Changing an antibody Fv against small ribosomal subunit protein bS16

The target was small ribosomal subunit protein bS16 from Bacteroidota: MAVKIRLQRHGSKKRPFYFIVVADARAPRDGKFIQKIGTYNPLGQPTAVQLDRQKALDWLQKGAQPTDTVRKILSYKGVLYLKHLLRGVSLGLFDEATAMSKFQKWHEEHEGSIRKKQEEAARARRPRKPMAPRRTEQKEEGN

The starting Fv, numbered sequentially along each chain, was: VH: QVQLQQSGAELVRPGTSVKVSCKASGYDFTGHSNEWIKQRPGQGLEWIGVIYIDNGNTNYNEKFRVKATLTADKSSSTAYMQLSSLTSDDSAVYFCARGSVKYWGQGTLVTVSA VL: DIVMTQAAPSVPVTPGESVSISCRSSKSLINMFGLIMLFWFLQRPGQSPQVLIYRASNRHSGVPDRFSGSGSGTAFTLRISRVEAEDVGVYYCMQSVQGTGTFGSGTRLEIK

Predicted structure:
Amino acid sequence: MAVKIRLQRHGSKKRPFYFIVVADARAPRDGKFIQKIGTYNPLGQPTAVQLDRQKALDWLQKGAQPTDTVRKILSYKGVLYLKHLLRGVSLGLFDEATAMSKFQKWHEEHEGSIRKKQEEAARARRPRKPMAPRRTEQKEEGN
Amino acid sequence: QVQLQQSGAELVRPGTSVKVSCKASGYDFTGHSNEWIKQRPGQGLEWIGVIYIDNGNTNYNEKFRVKATLTADKSSSTAYMQLSSLTSDDSAVYFCARGSVKYWGQGTLVTVSA
Amino acid sequence: DIVMTQAAPSVPVTPGESVSISCRSSKSLINMFGLIMLFWFLQRPGQSPQVLIYRASNRHSGVPDRFSGSGSGTAFTLRISRVEAEDVGVYYCMQSVQGTGTFGSGTRLEIK
Repeated sequence: MAVKIRLQRHGSKKRPFYFIVVADARAPRDGKFIQKIGTYNPLGQPTAVQLDRQKALDWLQKGAQPTDTVRKILSYKGVLYLKHLLRGVSLGLFDEATAMSKFQKWHEEHEGSIRKKQEEAARARRPRKPMAPRRTEQKEEGN
Repeated sequence: QVQLQQSGAELVRPGTSVKVSCKASGYDFTGHSNEWIKQRPGQGLEWIGVIYIDNGNTNYNEKFRVKATLTADKSSSTAYMQLSSLTSDDSAVYFCARGSVKYWGQGTLVTVSA
Repeated sequence: DIVMTQAAPSVPVTPGESVSISCRSSKSLINMFGLIMLFWFLQRPGQSPQVLIYRASNRHSGVPDRFSGSGSGTAFTLRISRVEAEDVGVYYCMQSVQGTGTFGSGTRLEIK
């Protein structure tokens, strides 16, 4: 009943790495979980997220509650958009094929935006000055 | 009441083109895709392609990518399939269907005869 | 490419009996929404195909409850209990999981 989608910390003290997990709300943050659905590396340039969108969507439909940070990750990866589109299908606003087409268009535009940011980051690198370590943060995604 | 009303039978010569229409009513035409299916006499069903009415994009079975062209007119709620360079192999009944194929037109017989 | 296989080209049945029609896909038919994009149609002689089952197990409006669909992943079954004479025709499965469609070869239901 009280099921959360949250980050589980891994990695080293200075280089955090997270599992995106589904867990009982009462379970310790870094303890047992029901299922791992992805990974989040906040130190990647750009931030690296691997996510099983279908599993994430399924858990949301079952009532799992994402934390604020996970919700931003789900938005970034398009899972909240998939949820929105699925609701449109259930309400009869458009068919399954049209919903798929809408998501593919979003995904193509989203991937194009990521490639541009990667290219800009690569050109802006300065090999003589290391960047200072920072706390783990997730940038807000448009959607 | 969802309806897909197709244009009438066509008798055409080899090497020509034909355009079949599919008039939609009873639903929001732009919210749903439109699909086309071929059936030769005594044969099974072949999927030709889909048009997404909201943006005009298409996706085709590779077998039909050159043969068929799908278009739509939002203002008249009508989808079209044009078949080009007709041969006797194109003689068939052609169906349109609303996306997810829950609703089918009555079919249009195309006969290609020398 | 997704291949749809209906291994039986025909199935004979005595009226009042039950029958199952099988369909297999070469790949999973579960799309990114978690929907199983598998459909069952009946084409009676001289008619357009009509949908019976959408998304593997959901009966379309007006379809008698003696028709049921089951299966997941890559193997699917249409079950018809208490077959009636009006059930004669060709049964097709179809997938549309990635925005392209593929029909099975069809299974003819014949009354004996």

All structures and binding outcomes here were predicted by computation, and none was measured in a laboratory.

Round 1 tried VH Y52V in CDR-H2, where the tyrosine lay against the target's A97 and S101. The result was a better predicted binder and became the current lead. Valine kept both contacts and added the target's T98, although VL N31 lost touch with target M100. A compact side chain probably fitted this stretch of helix more closely.

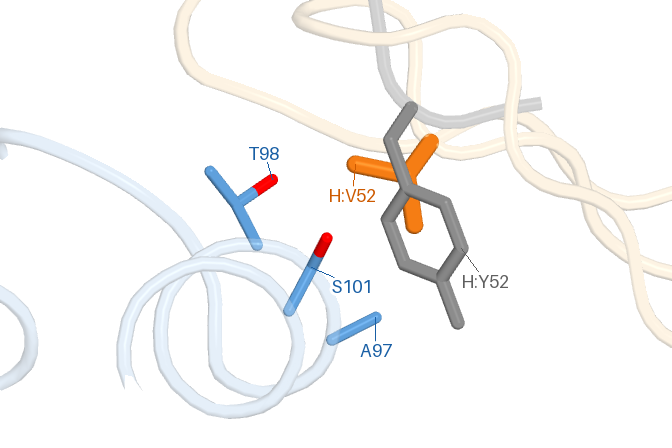
VH Y52V is shown with the old side chain gray, the new one orange, and target residues A97, T98 and S101 blue. These views use one predicted model apiece and draw its polar contacts as dashes; the description keeps to bonds found in a majority of the models.

Round 2 made VL F33Y in CDR-L1. The phenylalanine sat among the target's L82, L85, L86, A99 and M100. This variant was a far poorer predicted binder. It could not be placed reliably on the target, but burying a hydroxyl in such a nonpolar patch would plausibly be costly.

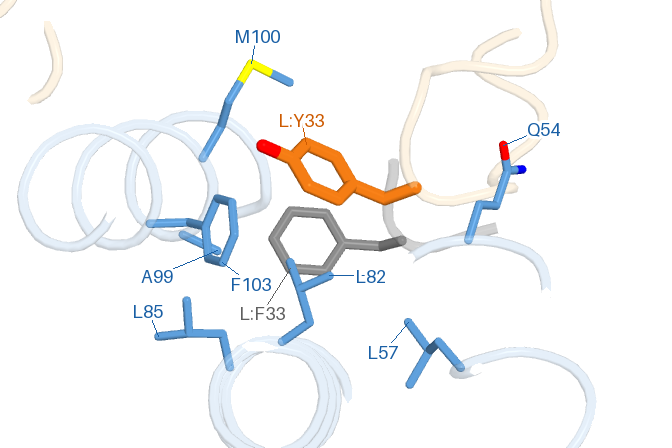
VL F33Y is overlaid on the earlier design's pose, with target Q54, L57, L82, L85, A99, M100 and F103.

Round 3 tested VH G31Q in CDR-H1, where glycine made a backbone-to-backbone hydrogen bond with target D95. Predicted binding was about the same, so the lead stayed. Glutamine kept that bond and reached target F94, while VH H32 lost contact with D95, perhaps an even trade.

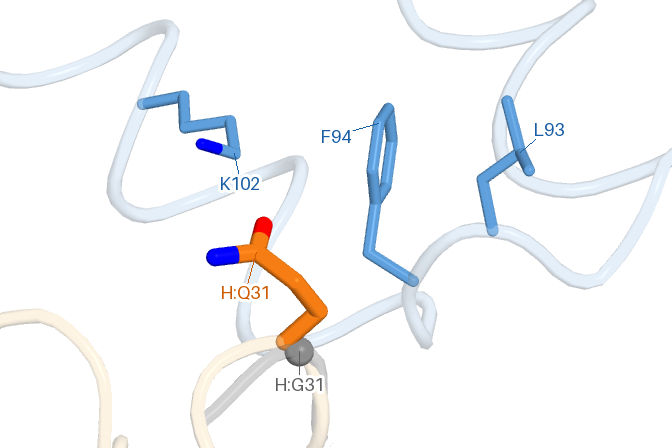
VH G31Q is shown with target L93, F94 and K102.

In round 4, VL M32I replaced a CDR-L1 methionine that touched the target's L82 and F103. It gave a better predicted binder and was carried forward. Isoleucine held those contacts and added target R53 and M100, though the backbone of VL N31 lost its hydrogen bond to target Q54. The branched side chain likely filled this largely hydrophobic site more snugly.

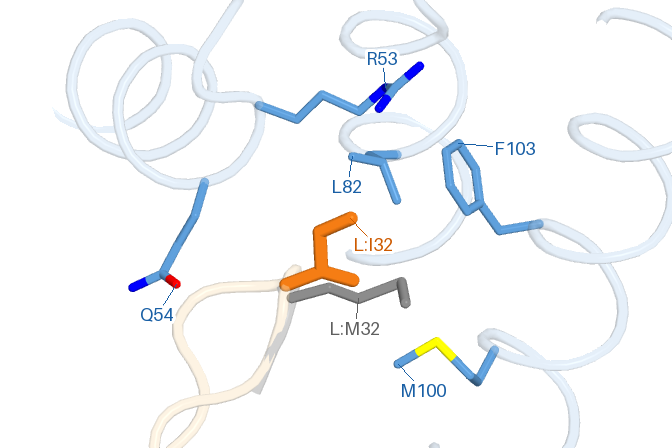
VL M32I is shown with target R53, Q54, L82, M100 and F103.

Round 5 made VH G31N, at the glycine whose backbone bonded to target D95. The variant was neither a better nor a poorer predicted binder and was set aside. Asparagine touched target F94, but the backbone bond disappeared, as did a hydrogen bond from VH N57 to target S101. Apparently neither was essential.

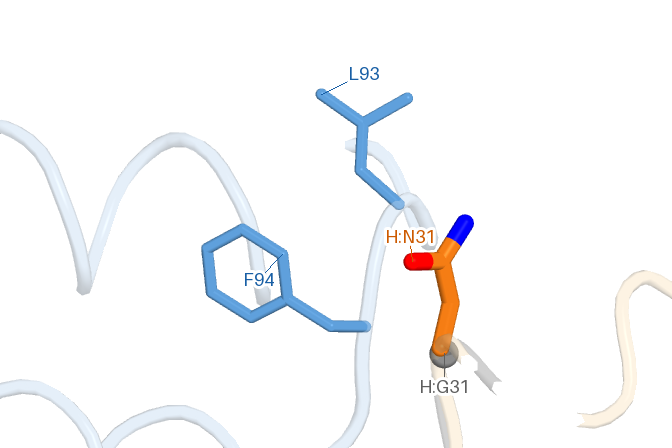
VH G31N appears beside target L93 and F94.

Round 6 put VL F33Y into the current lead, where the ring still contacted the target's L82, L85, L86, A99 and M100. A far poorer predicted binder resulted. Tyrosine lay instead against target F103, Q104 and H107, with a backbone hydrogen bond to R53, and both VL I32 and VH V52 lost contacts. The shift suggested that the original patch could not accommodate the hydroxyl.

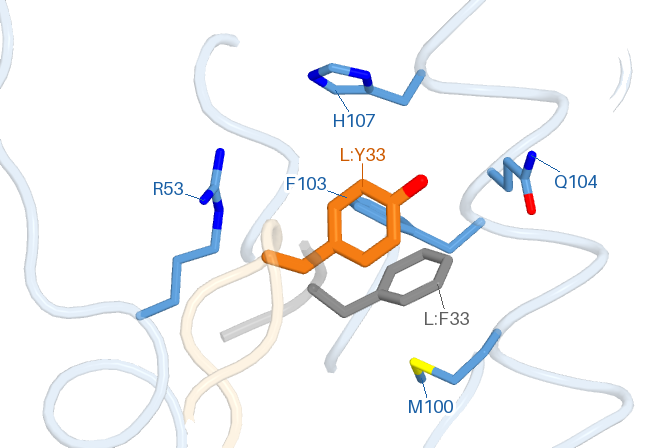
VL F33Y is shown with the old binder overlaid on the new pose, beside target R53, M100, F103, Q104 and H107.

Round 7 tried VH S33H in CDR-H1, where serine hydrogen bonded to target D95 through both backbone and side chain. The design was a far poorer predicted binder. No trustworthy pose emerged, so it was only an inference that histidine was too bulky for this close polar contact.

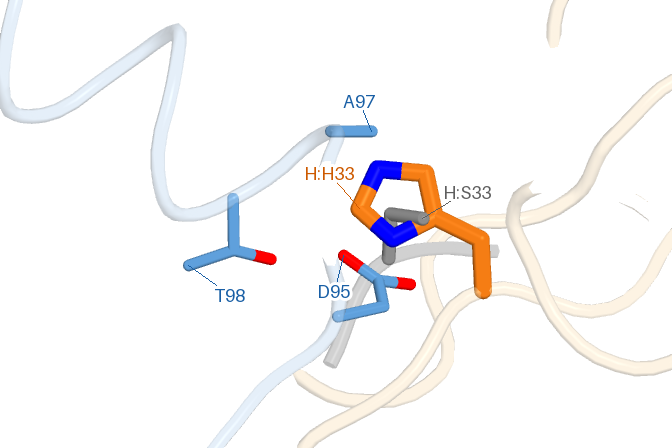
VH S33H is shown with target D95, A97 and T98.

Round 8 combined VL G34V, VL R55W and VL T100I. The CDR-L1 glycine grazed target Q54, the CDR-L2 arginine formed a salt bridge with target E96, and the CDR-L3 threonine had no consistent contact. Together they made a better predicted binder, which became the current lead. Valine rested against the target's Q54, L57 and D58, tryptophan covered its V89 and E96 and hydrogen bonded to E96, and isoleucine still found no steady partner. The backbones of VL I30 and N31 gained bonds to target Q54, while VH N57 lost its bond to target S101. Burying more surface probably helped, but no single change could be credited.

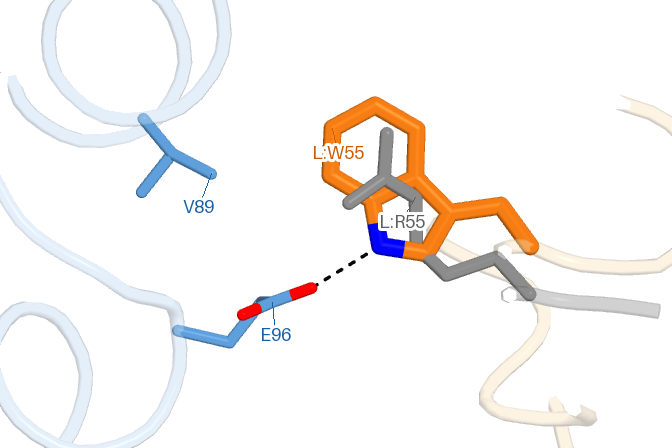
VL R55W is shown with target V89 and E96.

Round 9 tested VH S33N, replacing the serine that hydrogen bonded to target D95. This was a poorer predicted binder. Asparagine kept the backbone bond and touched target A97, but the side-chain bond was gone, and VH V52 lost target T98 and S101. As with histidine, a larger residue seemed unable to reproduce serine's geometry.

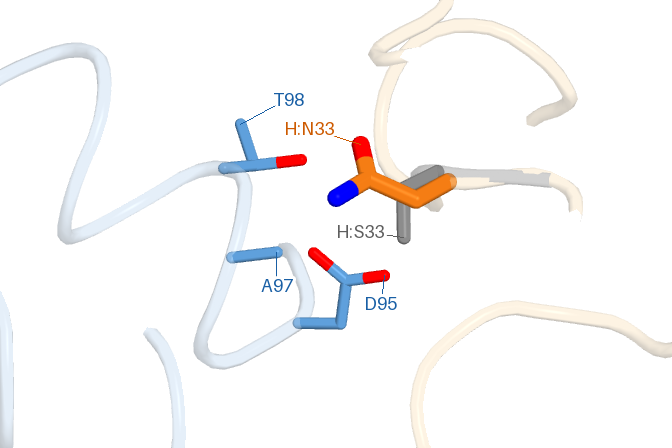
VH S33N appears with target D95, A97 and T98.

Round 10 made VL I30L, VL N31L and VL F33S. The first two positions had backbone bonds to target Q54, and the phenylalanine occupied the hydrophobic patch around target L85. The combination was a far poorer predicted binder. Both bonds vanished, VL L31 only brushed target E96, and serine sat by target D58, while VL I32 and V34 moved onto target L86. Losing the ring may have displaced the loop, though the changes were not separated.

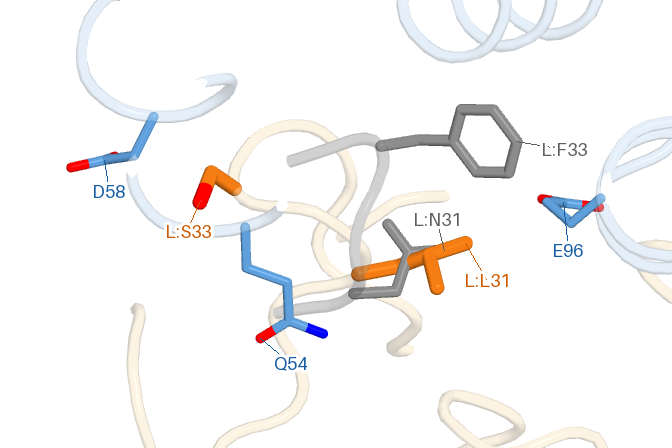
VL F33S and VL N31L are shown with the old binder overlaid on the new pose, beside target Q54, D58 and E96.

In round 11, VH D54T replaced a CDR-H2 aspartate that formed a salt bridge with target K102. It was a comparable predicted binder, and the lead was unchanged. Threonine merely grazed target T98, suggesting that the bridge contributed little, as is common for ion pairs exposed to water.

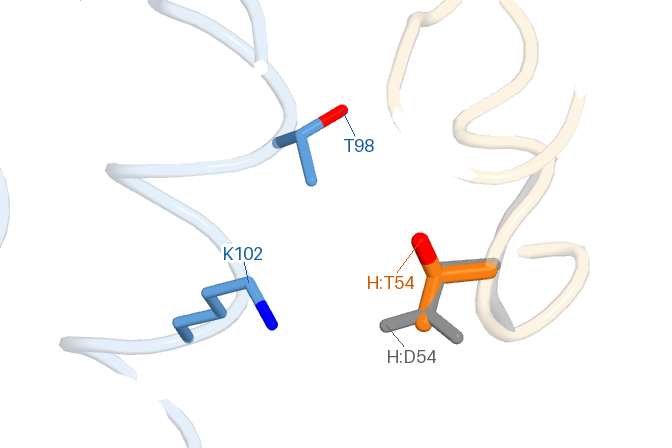
VH D54T is shown with target T98 and K102.

Round 12 tried VL F39I, at a CDR-L1 residue in marginal contact with target E96. Predicted binding hardly moved, and the change was not kept. Isoleucine had no lasting contact, so the position was probably peripheral to the interface.

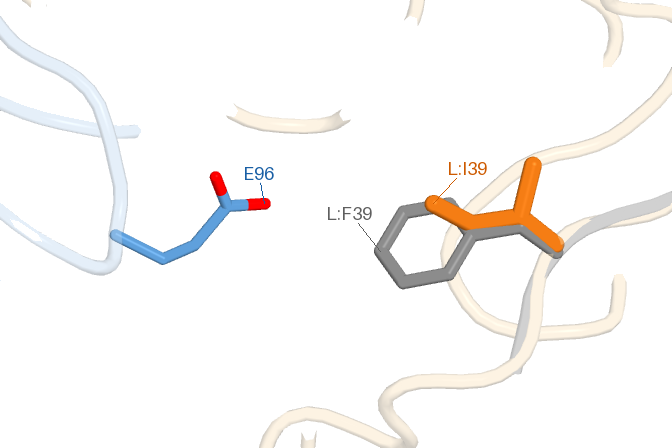
VL F39I is shown with target E96.

Round 13 combined VH G31K, VH H32Q and VH S100N. The glycine backbone bonded to the target's D95 and T98, the histidine touched its F94 and D95, and the CDR-H3 serine hydrogen bonded to its E96. The outcome was a similar predicted binder, leaving the lead in place. Lysine made only glancing contacts, glutamine kept histidine's partners and bonded to the D95 backbone, and asparagine touched E96 without a hydrogen bond. VH N57 regained its bond to target S101, so gains may have offset losses.

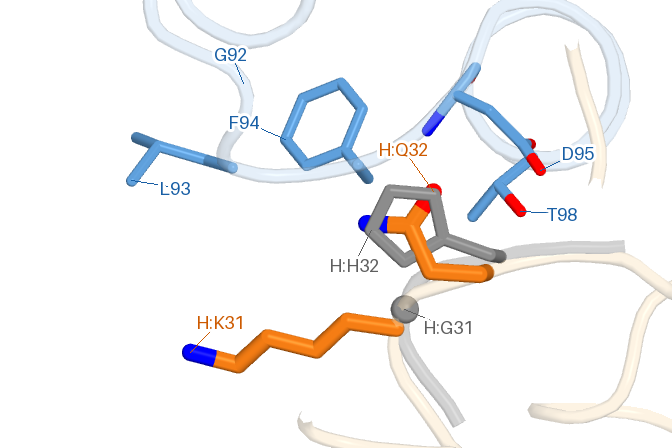
VH H32Q and VH G31K appear with target G92, L93, F94, D95 and T98.

Round 14 made VL I32K, where isoleucine contacted the target's R53, L82, M100 and F103. That produced a poorer predicted binder. Lysine retained only M100 and F103. Its charge likely suited neither the nonpolar surface nor the nearby R53.

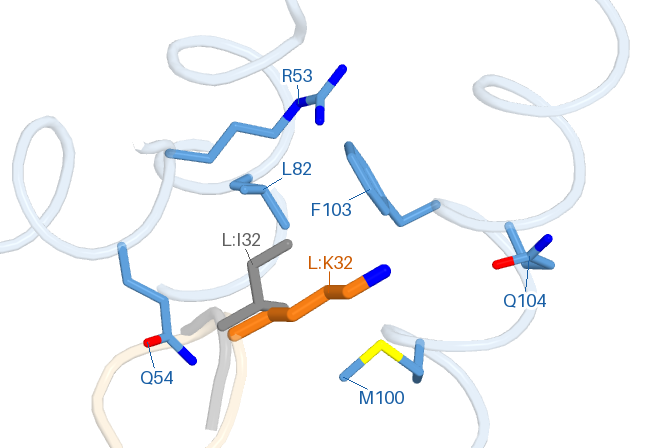
VL I32K is shown with target R53, Q54, L82, M100, F103 and Q104.

Round 15 brought together VH S33N, VH D54H and VL W55Y. The serine bonded to target D95, the aspartate paired with target K102, and the tryptophan covered target V89 and E96. This design was a poorer predicted binder. Asparagine again lacked the side-chain bond, histidine touched target T98 and bonded to S101, and tyrosine scarcely reached V89 or E96. VH V52 also lost its contacts. VH S33N had been unfavorable alone and might have explained the drop, leaving the other changes' effects uncertain.

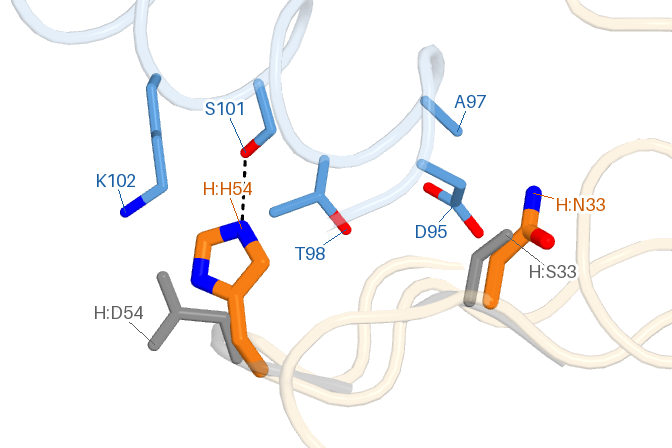
VH S33N and VH D54H are shown with target D95, A97, T98, S101 and K102.

Round 16 tested VH G31K alone, at the glycine with backbone bonds to target D95 and T98. It was an equivalent predicted binder and was not adopted. Lysine lost those bonds and only skimmed the target's L93, F94, D95 and T98, while VH N57 bonded to target S101. The position again appeared tolerant.

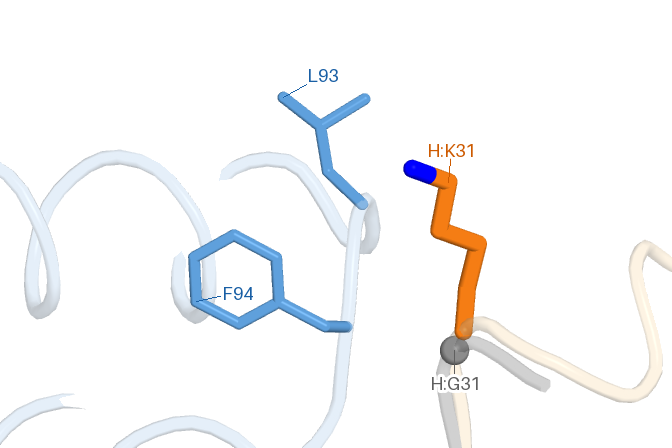
VH G31K appears beside target L93 and F94.

Round 17 tried VL L35R in CDR-L1, where leucine rested against target L86. The variant was a far poorer predicted binder. Arginine formed a salt bridge with target E96 instead, VL W55 lost its hydrogen bond to that glutamate and its contact with target V89, and VL I32 lost target R53. The new ion pair probably could not repay the disrupted packing.

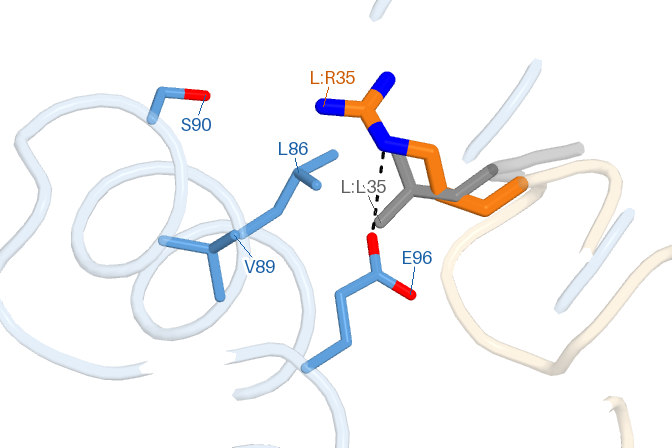
VL L35R is shown with target L86, V89, S90 and E96.

The best design overall came from round 8 and carried VH Y52V with VL M32I, G34V, R55W and T100I. It was a far better predicted binder than the start, with a confidently modelled interface.

Its sequence was: VH: QVQLQQSGAELVRPGTSVKVSCKASGYDFTGHSNEWIKQRPGQGLEWIGVIVIDNGNTNYNEKFRVKATLTADKSSSTAYMQLSSLTSDDSAVYFCARGSVKYWGQGTLVTVSA VL: DIVMTQAAPSVPVTPGESVSISCRSSKSLINIFVLIMLFWFLQRPGQSPQVLIYWASNRHSGVPDRFSGSGSGTAFTLRISRVEAEDVGVYYCMQSVQGIGTFGSGTRLEIK

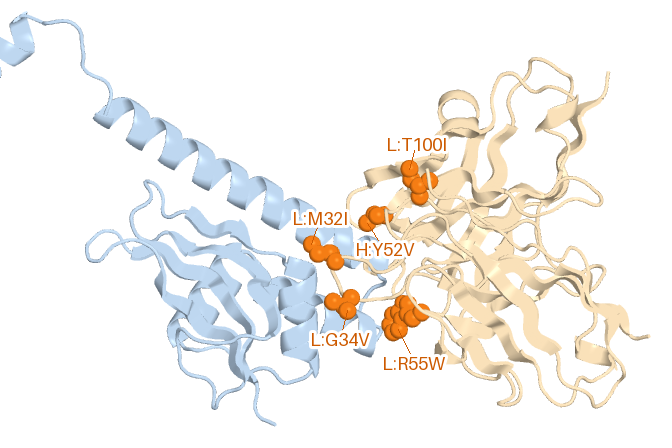
The whole final complex is shown with the target pale blue, the binder pale orange, and side chains that differ from the start as orange spheres.

Against this target, the predictions favored a hydrophobic CDR-L1 on the helical surface around target L82, L86, M100 and F103, with phenylalanine at VL 33, isoleucine at VL 32 and leucine at VL 35. Valine at VL 34 and tryptophan at VL 55 extended that footprint, though they were only introduced as part of a group. On VH, the predictions preferred small residues, with serine at 33 to hydrogen bond to target D95 and valine at 52 against target A97, T98 and S101. VH 31, VH 54 and VL 39 tolerated the single changes tried without gain. The changes to avoid, by these predictions, were a hydroxyl on the VL 33 ring, a positive charge at VL 32 or 35, and a larger side chain at VH 33.